# Reshaping a nanobody interface on a PilZ protein

The nanobody in this tutorial covers a surface of β-strands, flanked by loops and part of a helix, on the putative type IV pilus assembly protein PilZ from Desulfobacterales.

Target sequence: MRPDERRKYPRIKTDNLMSYACTDDTGQELNQGIGTALDISQGGLLLESHSPIEAKKILLTFIDPDNEFFEINGEIAYCKEIKTGMFQTGIRFSENNKNIRKAIVSIVKTYNVQKQSEK

Starting nanobody: QVQLQESGGGLVQAGGSLRLSCAASGHTSSISAVGWFRQAPGKEREFVGAIIWLTGATSYADSVKDRFTISRDNAKNTVYLEMNNLKPEDTAVYYCAATTASYGSLTRPSGYDYWGQGTQVTVSS

All structures and effects on binding here are a computer model's estimates, not measurements. Residues are numbered sequentially along each chain, not by an antibody scheme. Each mutant is compared with the parent sequence, the best design so far.

## L54A/A101S/Y103R/S110D

What happens when CDR3 trades a tyrosine for arginine, alongside three other mutations?

Prediction: Computed binding goes up sharply, and this mutant becomes the parent sequence. Binder R103 keeps the tyrosine's contacts with target D15 and Q114, reaches N16, and forms a salt bridge with D15. Binder A54 still touches target I63, while the binder's S101 and D110 make little or no contact. The charge pair plausibly helps, but its effect is not isolated.

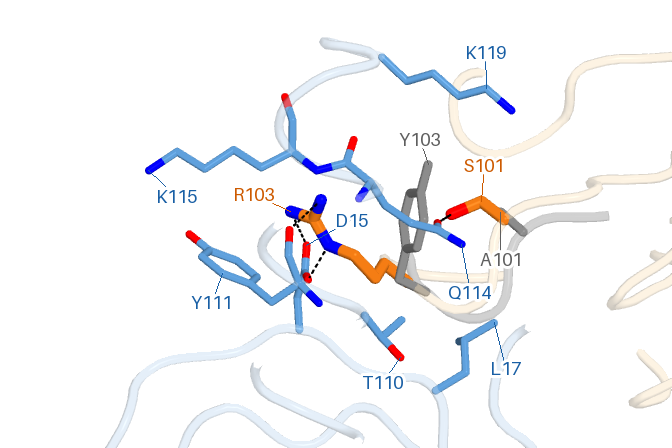
Y103R/A101S near target D15, L17 and Q114, with old side chains gray, new ones orange and target residues blue. Here and below, any dashes link polar atoms that lie close in one sampled model; the discussion ignores those that don't recur across predictions.

## T55E/A57H/S101E/T107N

How do two new glutamates, a histidine and an asparagine fare?

Prediction: Predicted affinity is much lower, and the nanobody docks differently. Binder T55 and T107 donate or accept hydrogen bonds with target S19 and H50, respectively, and their replacements keep neither. Binder H57 now meets target I63 instead of S19, and binder N107 lies against target N67.

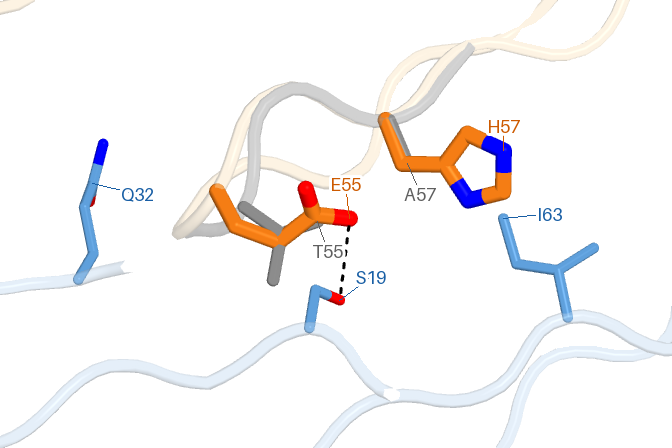
T55E/A57H near target S19, Q32 and I63, with the parent overlaid on the mutant's pose.

## S32K/S101T/S102D/R103D

What if CDR3 gains two aspartates and a threonine, and CDR1 a lysine?

Prediction: The calculation strongly disfavors this mutant and finds no reliable way to dock it. Binder D103 would put negative charge beside target D15, where arginine makes a salt bridge, so repulsion is one possible cause.

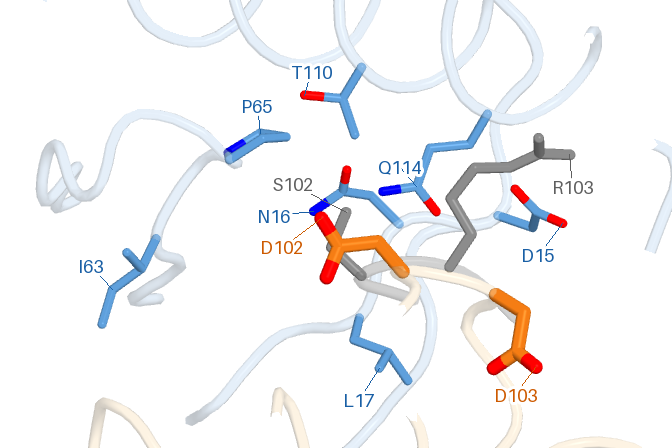
R103D/S102D placed on the parent's pose, near target D15, N16 and L17.

## S101R/S102K/R103K/S105P

How does CDR3 respond to three consecutive positive charges and a proline?

Prediction: By the model, this mutant is far less likely to bind. The pose changes: binder residue 102 leaves its backbone partner, target L17, for target E71. Binder K103 lacks the parent's salt bridge to target D15 and sits near a like charge, target K102.

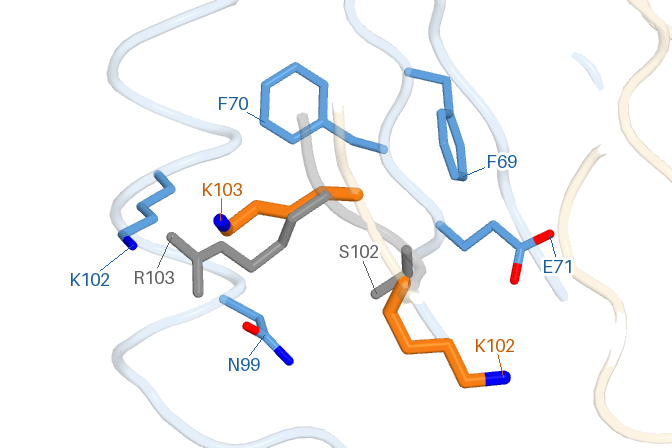
R103K/S102K near target F70, E71 and K102, with the parent overlaid on the mutant's pose.

## S102P/T107K

What do proline and lysine do in place of two small hydroxyl side chains?

Prediction: They are predicted to diminish binding greatly, and no dependable complex emerges. Binder S102 pairs backbone to backbone with target L17, which proline, rigid and lacking an amide hydrogen, may prevent. Lysine also replaces the threonine that hydrogen-bonds to target H50, so either mutation could be responsible.

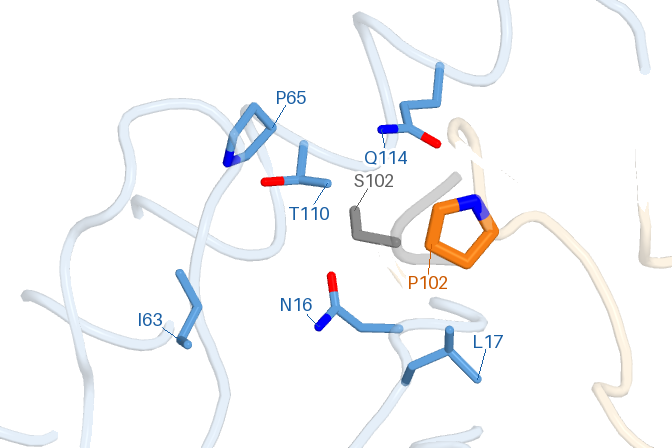
S102P placed on the parent's pose, near target L17, I63 and P65.

## S59W/S101Q/R103M/L106F

What comes of introducing two aromatics, a glutamine and a methionine?

Prediction: Computed binding drops steeply, leaving the pose uncertain. In the parent, binder S59 and L106 both rest on target I34, so two large rings may crowd that spot. Methionine also cannot form the salt bridge to target D15.

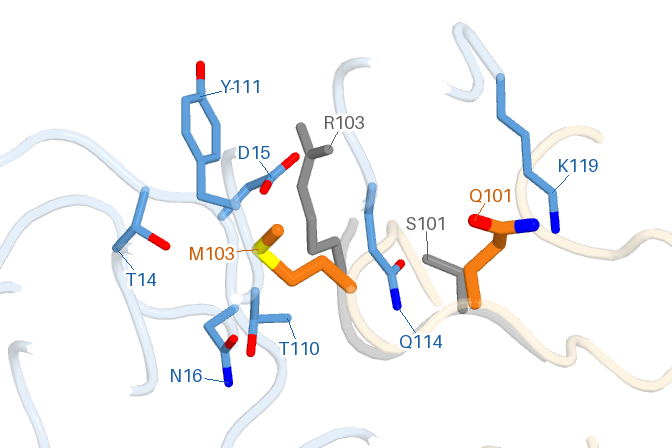
R103M/S101Q placed on the parent's pose, near target D15, N16 and Q114.

## S32Y/S101R/R103L/G104R

Suppose CDR3 carries a leucine between two arginines, and CDR1 a tyrosine: what follows?

Prediction: The mutant is heavily disfavored by the calculation. In an altered pose, both new arginines pair with target E29, and binder L103 touches target A21 and Q32. The backbone hydrogen bonds from binder G104 to target D15 and T36 are gone, and the new salt bridges apparently do not compensate.

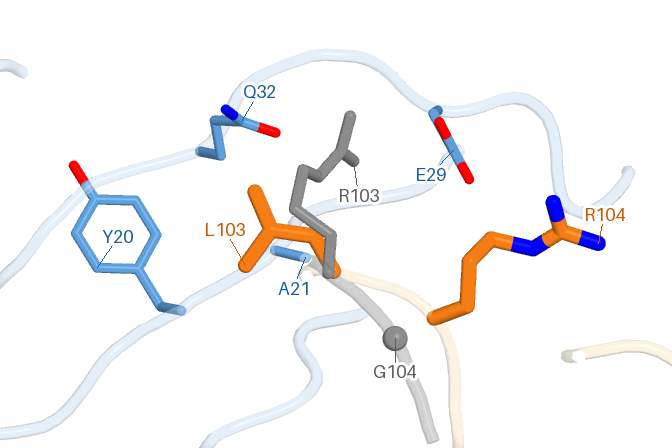
R103L/G104R near target A21, E29 and Q32, with the parent overlaid on the mutant's pose.

## A50Y/G104T/S105N/T107A

How does a CDR2 tyrosine combine with three changes to small CDR3 residues?

Prediction: Predicted affinity is far lower, with no trustworthy placement on the target. Alanine removes the hydroxyl of binder T107, a hydrogen-bond partner of target H50. A branched threonine at binder 104 may also fit poorly where glycine approaches target D15 and T36.

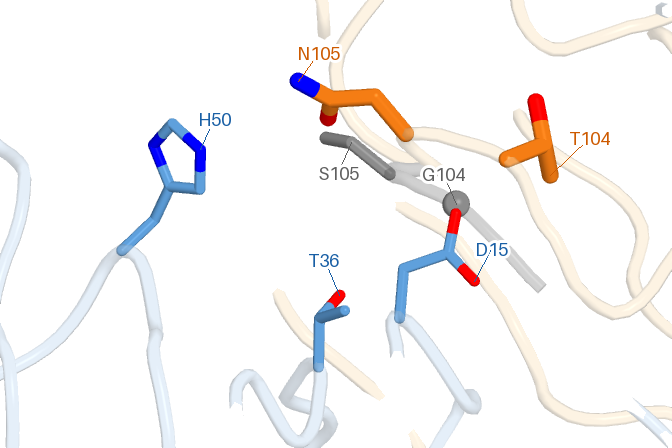
G104T/S105N placed on the parent's pose, near target D15, T36 and H50.

## S32I

What does a single hydrophobic mutation in CDR1 do?

Prediction: It is predicted to boost binding and joins the parent sequence. Binder S32 only grazes target L17, whereas isoleucine settles against target I63, suggesting a useful nonpolar contact. Neighbors adjust too: binder S102 gains contact with target I63 and P65, while binder T107 loses its hydrogen bond to target H50.

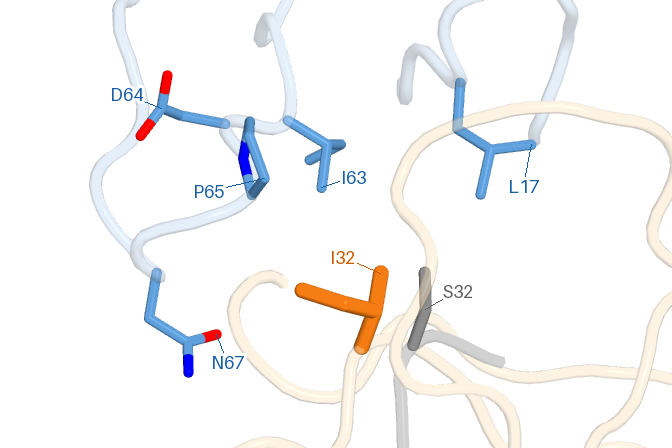
S32I near target L17, I63 and P65.

## G104F/D110S

What if glycine becomes phenylalanine while binder 110 returns to serine?

Prediction: The model rates binding much less likely and cannot settle on a pose. Binder D110 has no stable target contact, so suspicion falls on G104F, which adds a bulky ring where the backbone bonds to target D15 and T36.

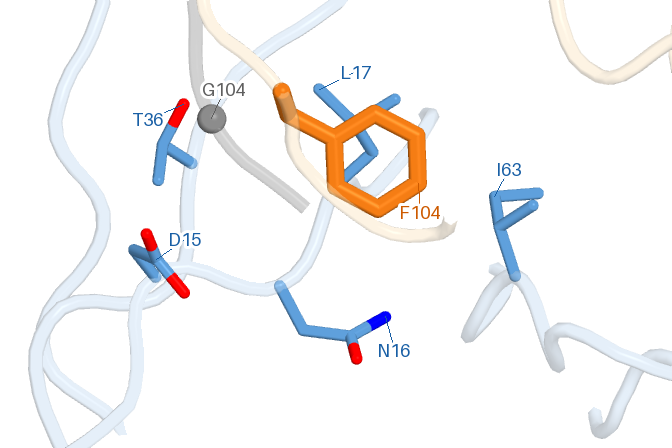
G104F placed on the parent's pose, near target D15, L17 and T36.

## T58I/S101D/S102K/L106P

How do adjacent opposite charges fare, together with an isoleucine and a proline?

Prediction: Computed binding goes down a long way. Binder I58 loses threonine's side-chain hydrogen bond to target Q32, yet binder K102 keeps the backbone pairing with target L17 and adds a salt bridge to target D64. Binder P106 still touches target L17 and I34. The contacts do not readily explain so large a drop.

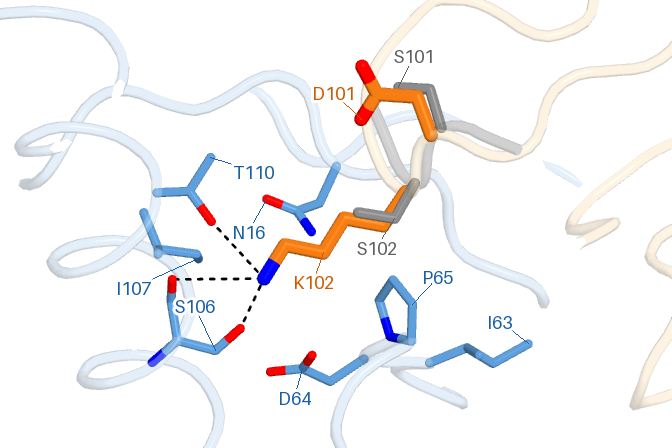
S102K/S101D near target D64, P65, S106 and T110.

## I32H/I52L/S102L/R103L

What is the effect of three leucines and a histidine?

Prediction: Predicted affinity is higher, and all four mutations carry forward. Binder L102 retains the backbone bond to target L17 and extends its contacts to target D64 and T110. Binder L103 gives up the salt bridge but lies against target D15, N16 and the helix residues T110, Y111 and Q114. Binder L52 adds target S19, while binder H32 mostly withdraws from target I63.

Nonpolar packing near the helix may drive the gain, though no mutation is tested alone. In this setting, the salt bridge is dispensable.

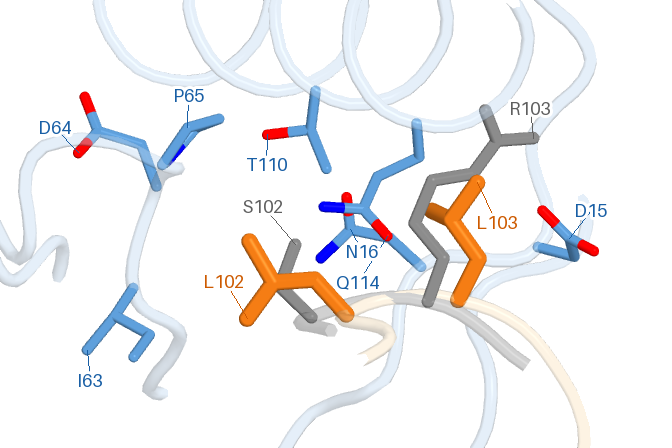
R103L/S102L near target D15, P65, T110 and Q114.

## L52I/S59D

What happens when CDR2 regains its isoleucine and acquires an aspartate?

Prediction: The calculation favors this mutant, which becomes the parent sequence. Where binder S59 simply touches target I34, aspartate hydrogen-bonds to that residue's backbone and to target H50, and also contacts target G33. Binder I52 keeps target I34 but loses S19, and binder D62 gains a bond to target S51. A short hydrogen-bond acceptor seems to suit this site, although the reversion may contribute.

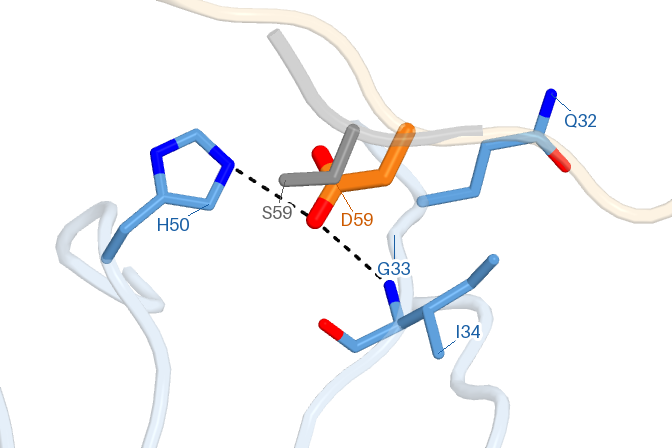
S59D near target G33, I34 and H50.

## S101A/G104L/S105P/L106Y

How does a more hydrophobic stretch of CDR3 perform?

Prediction: It is predicted to diminish binding severely. Binder L104 lacks glycine's backbone bonds to target D15 and T36, and binder A101 loses serine's bond to target Q114. Binder Y106 bonds to the backbone of target I34, but binder D59 stops doing so.

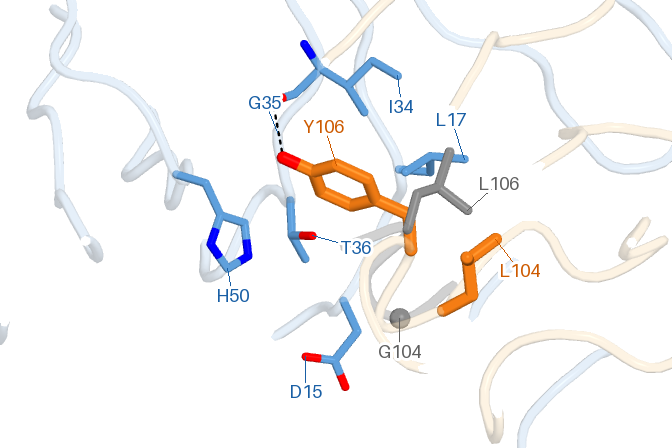
L106Y/G104L near target D15, L17, I34 and H50.

## G104F/S105G

What if the glycine moves one position along, with phenylalanine taking its place?

Prediction: Predicted affinity is much lower. Binder F104 keeps the backbone bond to target D15, and the bond to target T36 passes to binder G105, so the contacts leave the drop largely unexplained. Position 104 may need a backbone shape that glycine adopts most easily.

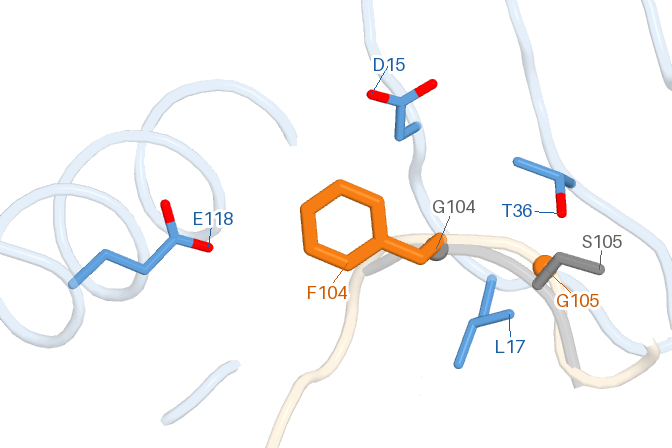
G104F/S105G near target D15, L17 and T36.

## What the target asks of a binder

The best design overall is the L52I/S59D mutant, which the model finds far more likely to bind than the starting nanobody. Its net mutations are S32H/L54A/S59D/A101S/S102L/Y103L/S110D.

Final sequence: QVQLQESGGGLVQAGGSLRLSCAASGHTSSIHAVGWFRQAPGKEREFVGAIIWATGATDYADSVKDRFTISRDNAKNTVYLEMNNLKPEDTAVYYCAATTSLLGSLTRPDGYDYWGQGTQVTVSS

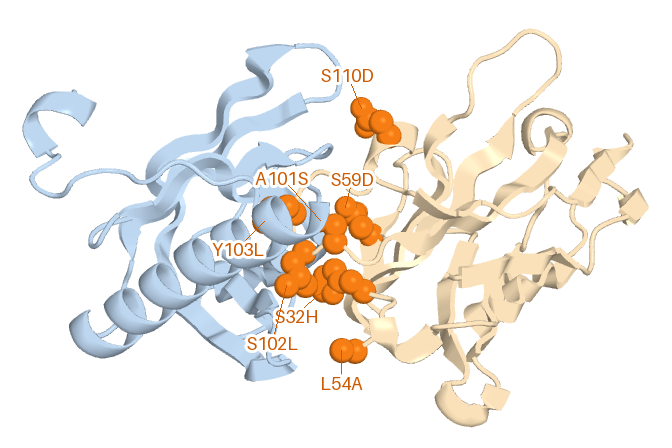
The final complex, with the target pale blue, the binder pale orange and side chains that differ from the start as orange spheres.

The predictions favor a CDR3 anchored through its backbone, with binder 102 bonded to target L17 and binder G104 to target D15 and T36. They favor leucines at binder 102 and 103, introduced together, against the target helix around T110, and a serine at binder 101 that can bond to target Q114.

Across the strands, the favored design uses aliphatic binder residues I52 and L106 to cover target I34, and the small binder T55 against target I63 and F69. Binder D59 supplies hydrogen bonds to target H50 and the I34 backbone, while binder F47 and T107 rest against that histidine.

The clearest thing to avoid is replacing binder G104: every mutant that does so is strongly disfavored, although each carries other mutations. With the same caveat, the predictions argue against prolines at binder 102, 105 or 106, charges at 101 or 102, aromatics at 106, and replacing T107.